User: Mycothiol acetyltransferase from Streptomyces scabiei poses a mixed chemical problem. Its N-acetyltransferase domain offers backbone groups that need hydrogen-bond partners, alongside nonpolar patches bordered by charged side chains. How does this 72-residue minibinder approach it?

Target: VTVRAFVPGEDDAAWLAANAEAFAHHPEQGSLTQRDLDDRKGEPWFDPAGFFLAFRGEELVGFHWTKAHAAEQLGEVYVVGVRPGAQGGGLGKALTTIGLRHLAAQGLPTAMLYVDADNKAAVTVYERLGFVTYETDLMYRSET

Starting binder: QDDAGYDAYNPRDNPGYRKRAGGFSPLKMAPTAEAFKKEARRLVREAEENPENEYLQLAKEPLDKRDFLASQ

Here is the predicted structure of the unmutated complex.
Amino acid sequence: VTVRAFVPGEDDAAWLAANAEAFAHHPEQGSLTQRDLDDRKGEPWFDPAGFFLAFRGEELVGFHWTKAHAAEQLGEVYVVGVRPGAQGGGLGKALTTIGLRHLAAQGLPTAMLYVDADNKAAVTVYERLGFVTYETDLMYRSET
Amino acid sequence: QDDAGYDAYNPRDNPGYRKRAGGFSPLKMAPTAEAFKKEARRLVREAEENPENEYLQLAKEPLDKRDFLASQ
């Protein structure tokens, strides 16, 4: 099992497939398209050196895409996913650590992530990594 | 196992997500630098204690490469 940086163009299809599988039951993230990926690749913050892909042989089994908010001195665990066939061995924990170390090496003093409040499993695993909740982001209903 | 709980994504960058009827409240979570360093060292020890776990061995690689950058 190896980890390397995402190569724009070459890894697009493999990442889109792995992302769709890892987020198969998520209505938005699991439905990201090549266009959605292209849009993000065009953003000023996009940096493939912080987009880590984990391979078992030639199979992409997990990933951690980091995002640096340089103006705010803030790193973000942007997208982390592990394919179902690779779950249960600590890959998600290792990938999260790899990305956080990258953000620290960039000189960013802190990092953050979003997680749905009702996703108790995700909250628990990030708390075990030393994360604490510091804000609830309110995305109120816009159709009242 | 823990891997199923490690999914993360940014709802602000998913346009269909930001306008959900009924609202929702994603949490913002952050590690302290101390807790992160402690957990990173613990993962290295866990990898050493479980040499057959090929995924945990990945936690050791970034330390070696970061050592070069940290020496600056």

Advisor: An early binder loop lies against target loops and strands, a binder strand pairs with the target's backbone around Leu113 and Val132, and two helices cover the target helix bearing Lys93 and Arg101. Every structure and binding effect here is a computed prediction, not a measurement. Each mutant is compared with the parent, meaning the best design so far.

User: Say what Y6S+A35Y does to the interaction.

Advisor: It is predicted to loosen it. In the parent, binder Tyr6 rests against target Lys93, Val125, Tyr126 and Leu129, while binder Ala35 meets target Gly130. The mutant has no reliable pose, so lost ring packing at 6 and crowding at 35 are only possibilities.

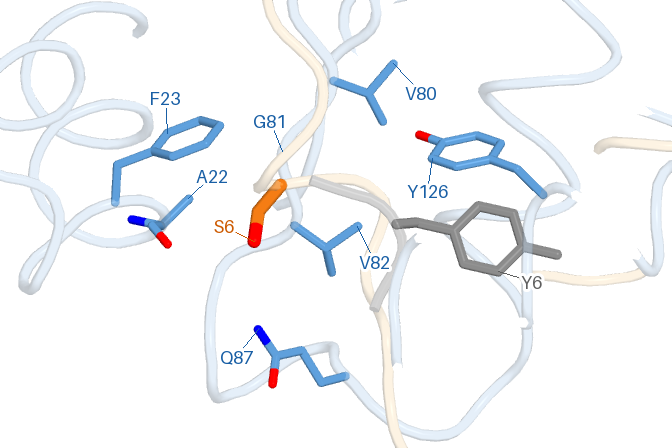
Y6S laid onto the parent's pose near target Phe23, Val80 and Tyr126, with the old side chain gray, the new one orange and target residues blue. Each close-up shows one of several predicted models, with close polar atoms joined by dashes; the text follows the consensus of the predictions, so the two can differ.

User: What is the expected affinity change for R20I+L58Y?

Advisor: A predicted decrease. Binder Arg20 only grazes target His26 and Glu28, whereas Leu58, in the binder's third helix, lies against target Val1, Thr2 and Val3. Tyrosine may fit poorly there, but the mutant cannot be placed with confidence.

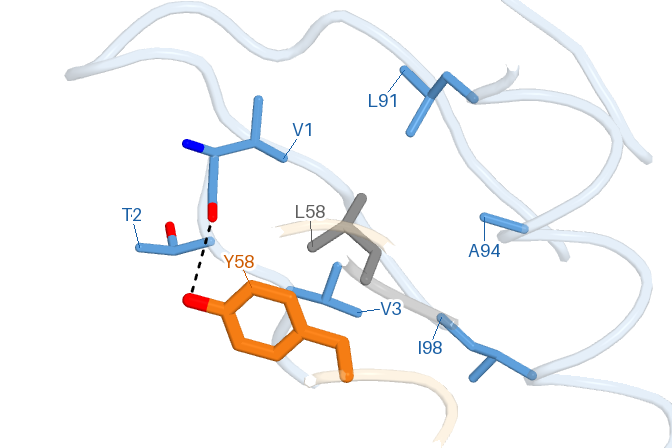
L58Y with target Val1, Thr2, Val3 and Ile98.

User: Does P26E+M29K bind less or more avidly than the parent?

Advisor: About equally in the prediction, although the pose shifts. Met29 in the binder's strand pairs with target Leu113 and touches Val115, Val123 and Tyr126; lysine reaches only target Gly130 and Phe131. Binder position 26 moves its backbone pairing from target Asp137 to Tyr134 and Glu135, which may compensate. The parent stays, as it does after any tie or loss.

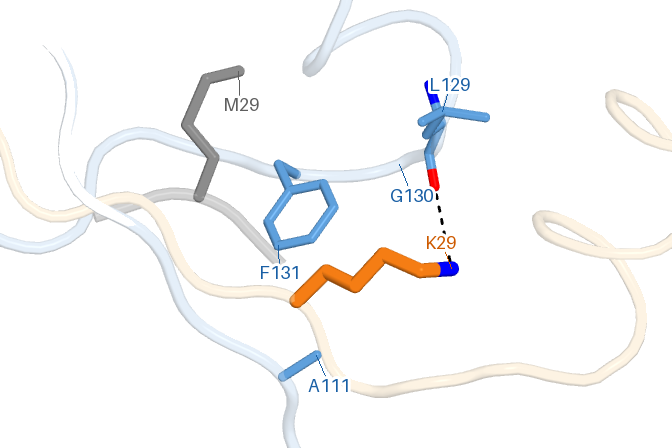
M29K, with the parent laid onto the new pose, near target Gly130 and Phe131.

User: What consequence does Y9R+L56S have for binding?

Advisor: Predicted binding becomes weaker. Binder loop residue Tyr9 hydrogen-bonds to target His26 and Asp116, while binder Leu56 just brushes target Gly89 and Gly90. Losing the tyrosine is a plausible cause, though there is no dependable mutant structure to check.

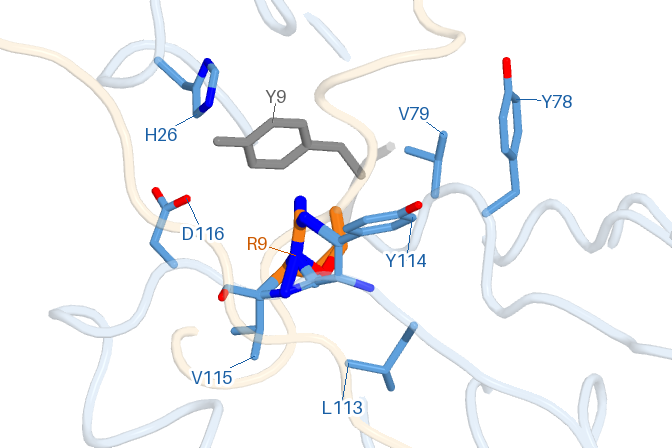
Y9R with target His26, Tyr78 and Asp116.

User: Indicate whether D7R+L43I raises, lowers or preserves binding.

Advisor: It roughly preserves computed binding. Binder Arg7 keeps the loop's contact with target Phe23 and adds a backbone hydrogen bond to Tyr126. Binder Ile43 covers target Lys93 and Thr97 as leucine does, so both a charge reversal and a change of branching seem tolerated.

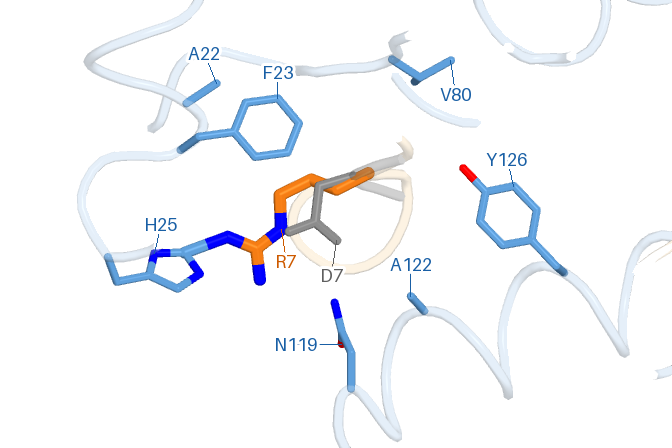
D7R with target Phe23, Asn119 and Tyr126.

User: What does F36Y+E39L do to the interaction?

Advisor: Nothing notable; the modelled interaction holds. In the binder's second helix, Phe36 touches target Thr97, Leu100 and Arg101, whereas tyrosine hydrogen-bonds to the backbone of target Ala104 and Leu108. Binder position 39 switches from target Leu129 to Leu100, perhaps covering what the ring vacates.

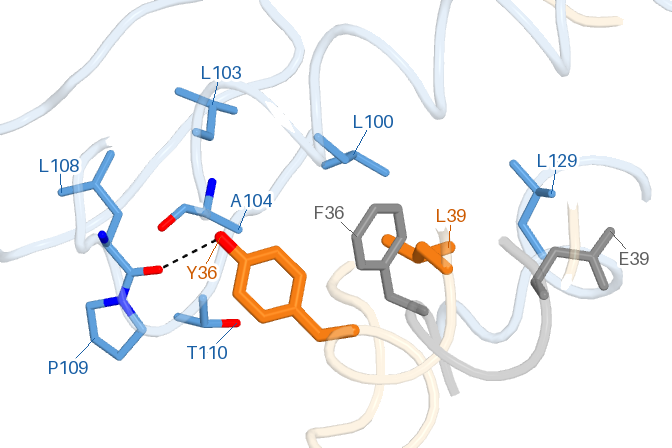
F36Y+E39L with target Leu100, Ala104, Leu108 and Leu129.

User: What affinity change is expected for L43K+E54D?

Advisor: A decrease is expected. Binder Leu43 lies against target Lys93 and Thr97, and binder Glu54 forms a salt bridge with target Arg56. A new lysine could repel Lys93, and the shorter aspartate could weaken the bridge. Without a trustworthy pose, both remain guesses.

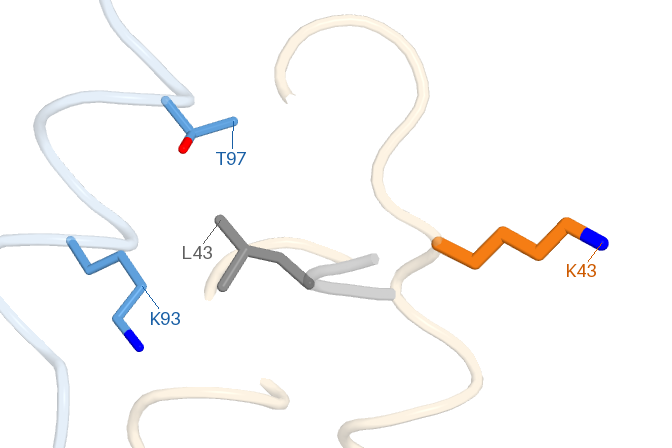
L43K laid onto the parent's pose beside target Lys93 and Thr97.

User: Is D7S+R42G a less or more avid binder than the parent?

Advisor: It is predicted to be about as avid. Binder Ser7 still touches target Phe23 and gains a backbone bond to Tyr126. Removing binder Arg42 takes a positive charge away from target Lys93, but binder Phe36 loses target Thr97. Glycine's tendency to destabilize helices might also offset any relief.

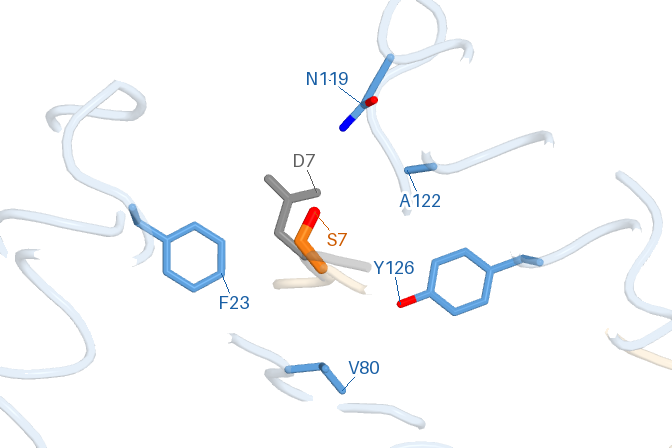
D7S with target Phe23, Val80 and Tyr126.

User: What is the consequence of P31L+K65Y for binding?

Advisor: Predicted binding becomes stronger, and this mutant becomes the parent. Pro31 in the binder's strand touches target Phe131 but has no backbone NH to donate. Leucine has one, pairs with target Ala111, and also reaches Leu100 and Gly130. Nearby, binder Ala33 pairs with target Pro109. Binder loop residue Tyr65 lies against target Arg101, where lysine has no lasting contact. Either edit could supply the gain.

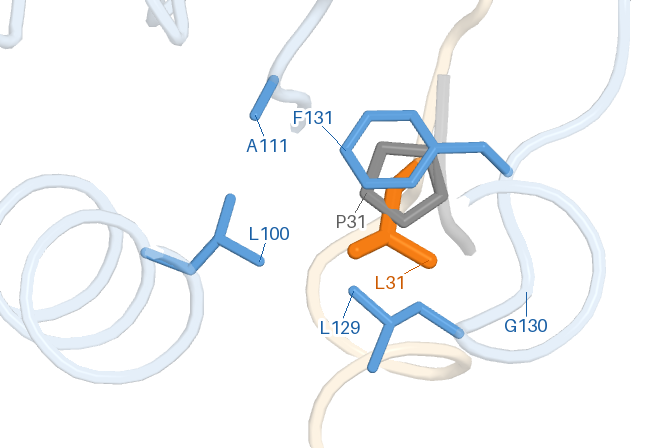
P31L with target Leu100, Ala111, Gly130 and Phe131.

User: Does D7E+P62Y raise, lower or preserve binding?

Advisor: It raises predicted binding greatly, and both edits are carried forward. Binder Glu7, one methylene longer than aspartate, keeps target Phe23 and Tyr126 while adding hydrogen bonds to His25 and Asn119. In the binder's third helix, Pro62 touches only target Arg101; tyrosine covers target Val3 and Ile98 and makes a backbone bond to Arg101. Longer polar reach and fuller nonpolar packing may both help.

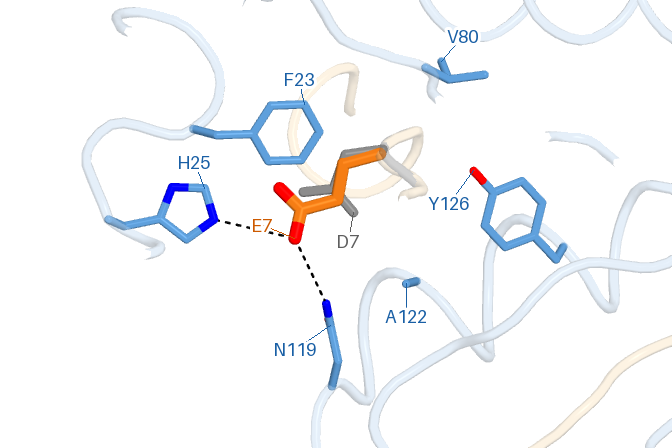
D7E with target Phe23, His25, Asn119 and Tyr126.

User: Say what G5Y+Y62P does to the interaction.

Advisor: It loosens the modelled interaction. Binder Tyr5 settles on target Ala121 and Val125, which glycine hardly reaches. However, restoring binder Pro62 gives up target Val3, Ile98 and Arg101, and binder Leu58 also leaves Ile98. That suggests the ring at 62 matters, though Tyr5 could carry its own cost.

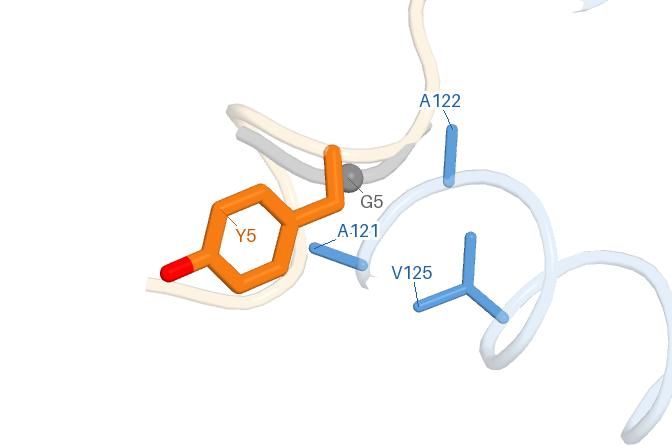
G5Y with target Ala121, Ala122 and Val125.

User: What is the expected affinity change for P26E+M29A?

Advisor: None to speak of is predicted. Binder Ala29 keeps the backbone bond to target Leu113 but, of methionine's broad packing, retains only Phe131. Binder Glu26 gains backbone pairing with target Asp137 despite their like charges. New backbone bonds from binder Ser25 and Lys28 may help balance the lost packing.

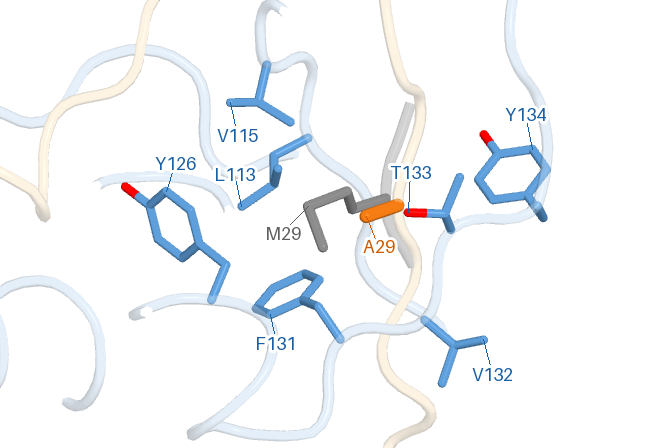
M29A with target Leu113, Val115, Tyr126 and Phe131.

User: Does D13W+Y62F bind less or more avidly?

Advisor: About equally, by prediction. Binder loop residue Trp13 keeps aspartate's hydrogen bond to target Tyr78 and spreads over Trp15, Leu32 and Trp65, without evident benefit. Binder Phe62 makes the same contacts as tyrosine, suggesting that the hydroxyl is dispensable.

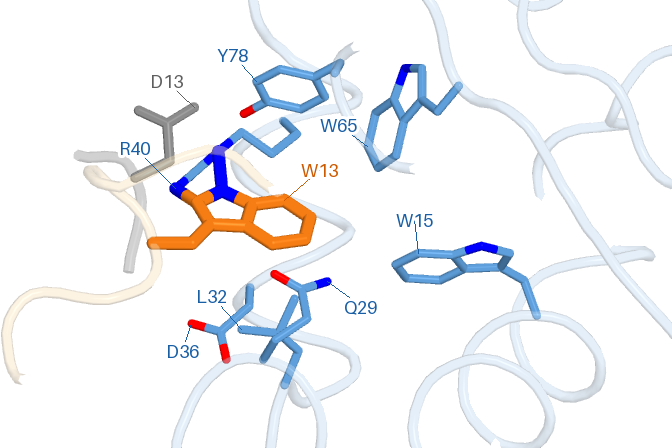
D13W with target Trp15, Leu32, Trp65 and Tyr78.

User: What consequence does M29I+L31R have?

Advisor: Computed binding becomes weaker. Both strand positions keep their backbone pairing. Binder Ile29 loses target Val123 and gains Thr133, while binder Arg31 leaves target Leu100 and bonds to the Leu129 backbone. Since even alanine is tolerated at 29, a charge in the nonpolar setting of 31 is the likelier cause, though it is not isolated.

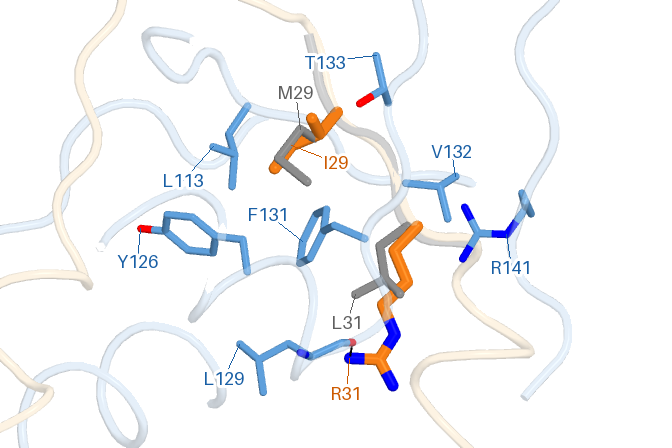
M29I+L31R with target Leu113, Leu129, Phe131 and Thr133.

User: Indicate whether G16K+R20M raises, lowers or preserves binding.

Advisor: It is predicted to preserve it. In the binder's first helix, Arg20 forms a salt bridge with target Glu28 in this parent, and methionine gives that up. Binder Lys16 leans on Glu28 and makes a backbone bond to it, where glycine scarcely touches, so the changes may cancel.

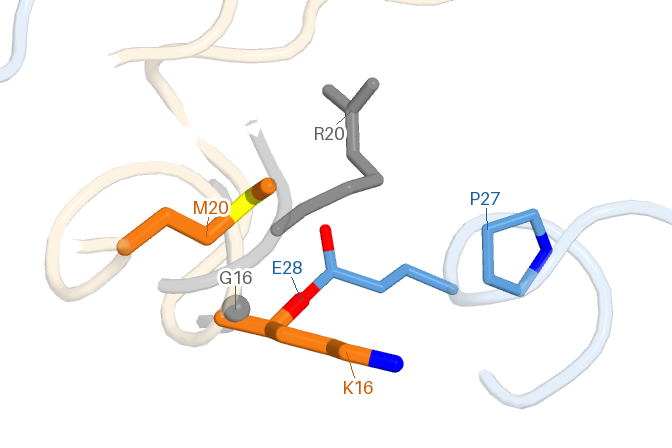
G16K+R20M, with the parent laid onto the new pose, beside target Pro27 and Glu28.

User: What does F36M+E54W do to the interaction?

Advisor: It loosens the predicted interaction sharply. Binder Met36 keeps target Leu100 but moves from Thr97 and Arg101 toward Ala104, Thr110 and Ala111. Binder Trp54 touches target Val1 in place of the salt bridge to Arg56, and binder Tyr62 loses its bond to target Arg101. Tyrosine at 36 makes a similar move without penalty, which casts suspicion on position 54, although losing the aromatic ring may also count.

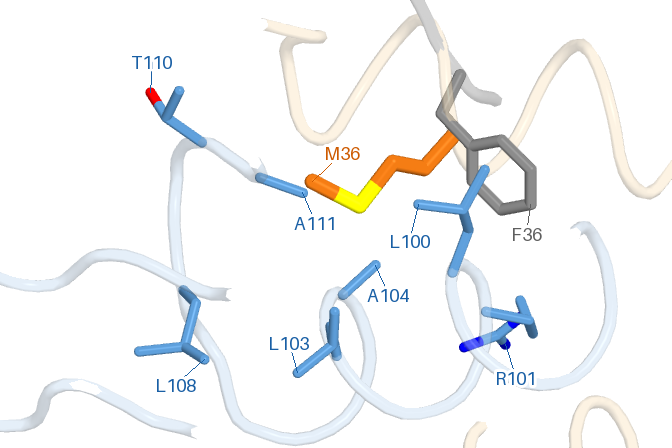
F36M with target Leu100, Arg101, Ala104 and Thr110.

User: How is affinity expected to change with D13S+L31I?

Advisor: Hardly at all, in the prediction. Binder Ser13 reproduces aspartate's hydrogen bonds to target Arg40 and Tyr78. Binder Ile31 loses target Leu100 but keeps the Ala111 pairing and contact with Gly130 and Phe131. A nonpolar residue with a backbone NH seems sufficient there.

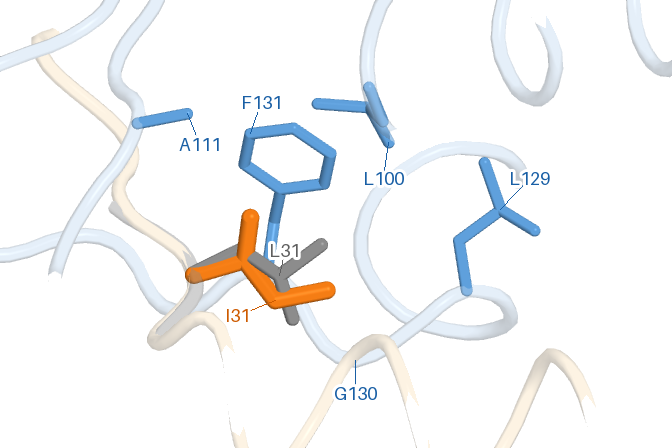
L31I with target Leu100, Ala111 and Phe131.

User: Does M29Y+A30Y bind less or more avidly than the parent?

Advisor: More avidly, as modelled, so it becomes the parent. Both strand residues keep their backbone bonds. Binder Tyr29 gives up packing with target Leu113, Val123 and Tyr126, but reaches Thr133 and hydrogen-bonds to Glu127. Binder Tyr30 extends beyond alanine's contact with target Tyr134 to Leu74, Thr110 and Met112. Neighboring strand side chains point opposite ways, so the pair may improve the fit on both faces.

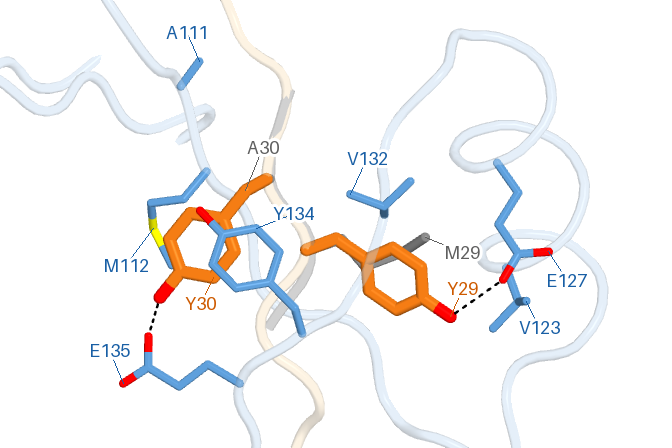
M29Y+A30Y with target Met112, Glu127, Val132 and Tyr134.

User: What consequence does E7Q+Y62M have for binding?

Advisor: Predicted binding becomes much weaker. Binder Gln7 lacks glutamate's charge and exchanges the hydrogen bond to target Asn119 for one to the Ala22 backbone. Binder Met62 keeps target Ile98 but loses Val3. Backbone bonds from binder Gly16 and Tyr17 to target Glu28, and from binder Tyr65 to target Arg101, also disappear. Neither edit can be blamed alone.

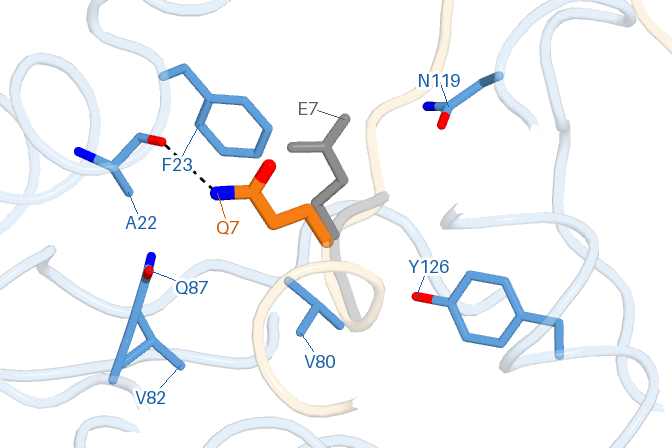
E7Q with target Ala22, Phe23, Asn119 and Tyr126.

User: Which design is best overall?

Advisor: The one carrying D7E+M29Y+A30Y+P31L+P62Y+K65Y. It is predicted to bind far better than the start, with a confidently modelled interface.

Final binder: QDDAGYEAYNPRDNPGYRKRAGGFSPLKYYLTAEAFKKEARRLVREAEENPENEYLQLAKEYLDYRDFLASQ

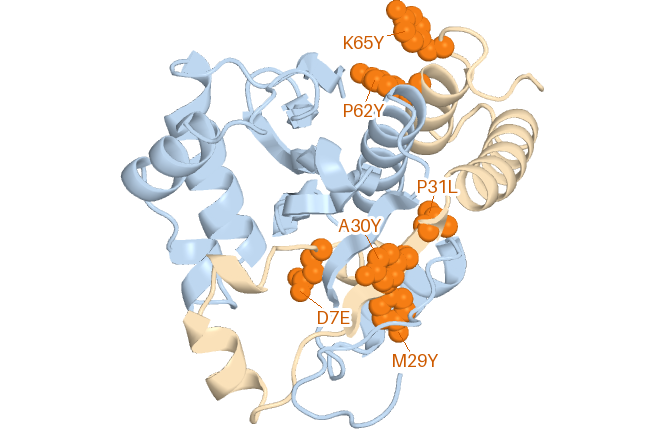
The final complex, with the target pale blue, the binder pale orange and side chains that differ from the start as orange spheres.

User: What does this target want from a binder?

Advisor: The predictions favor an anchored loop, a paired strand and close helical packing, though edits made in pairs leave individual credit uncertain. In the binder's loop, Asp3 hydrogen-bonds to the target backbone from Gly88 to Gly92, Tyr6 supplies aromatic packing, Glu7 reaches target Asn119, and Tyr9 bonds to target His26 and Asp116. Binder position 13 accepts small or large residues.

Along the binder's strand, they favor backbone pairing through to target Ala111, with leucine or isoleucine at 31 and tyrosines together at 29 and 30, although 29 is fairly permissive. In and just beyond the binder's helices, they favor an aromatic residue at 36, aliphatic ones at 43 and 58, glutamate at 54, a ring at 62 over target Val3 and Ile98, and Tyr65 against target Arg101.

The weaker predictions argue against removing the binder's Tyr6 or Tyr9, putting proline at 31 or 62, placing positive charge at 31 or 43, replacing Glu54, or giving up Glu7 and the ring at 62 together.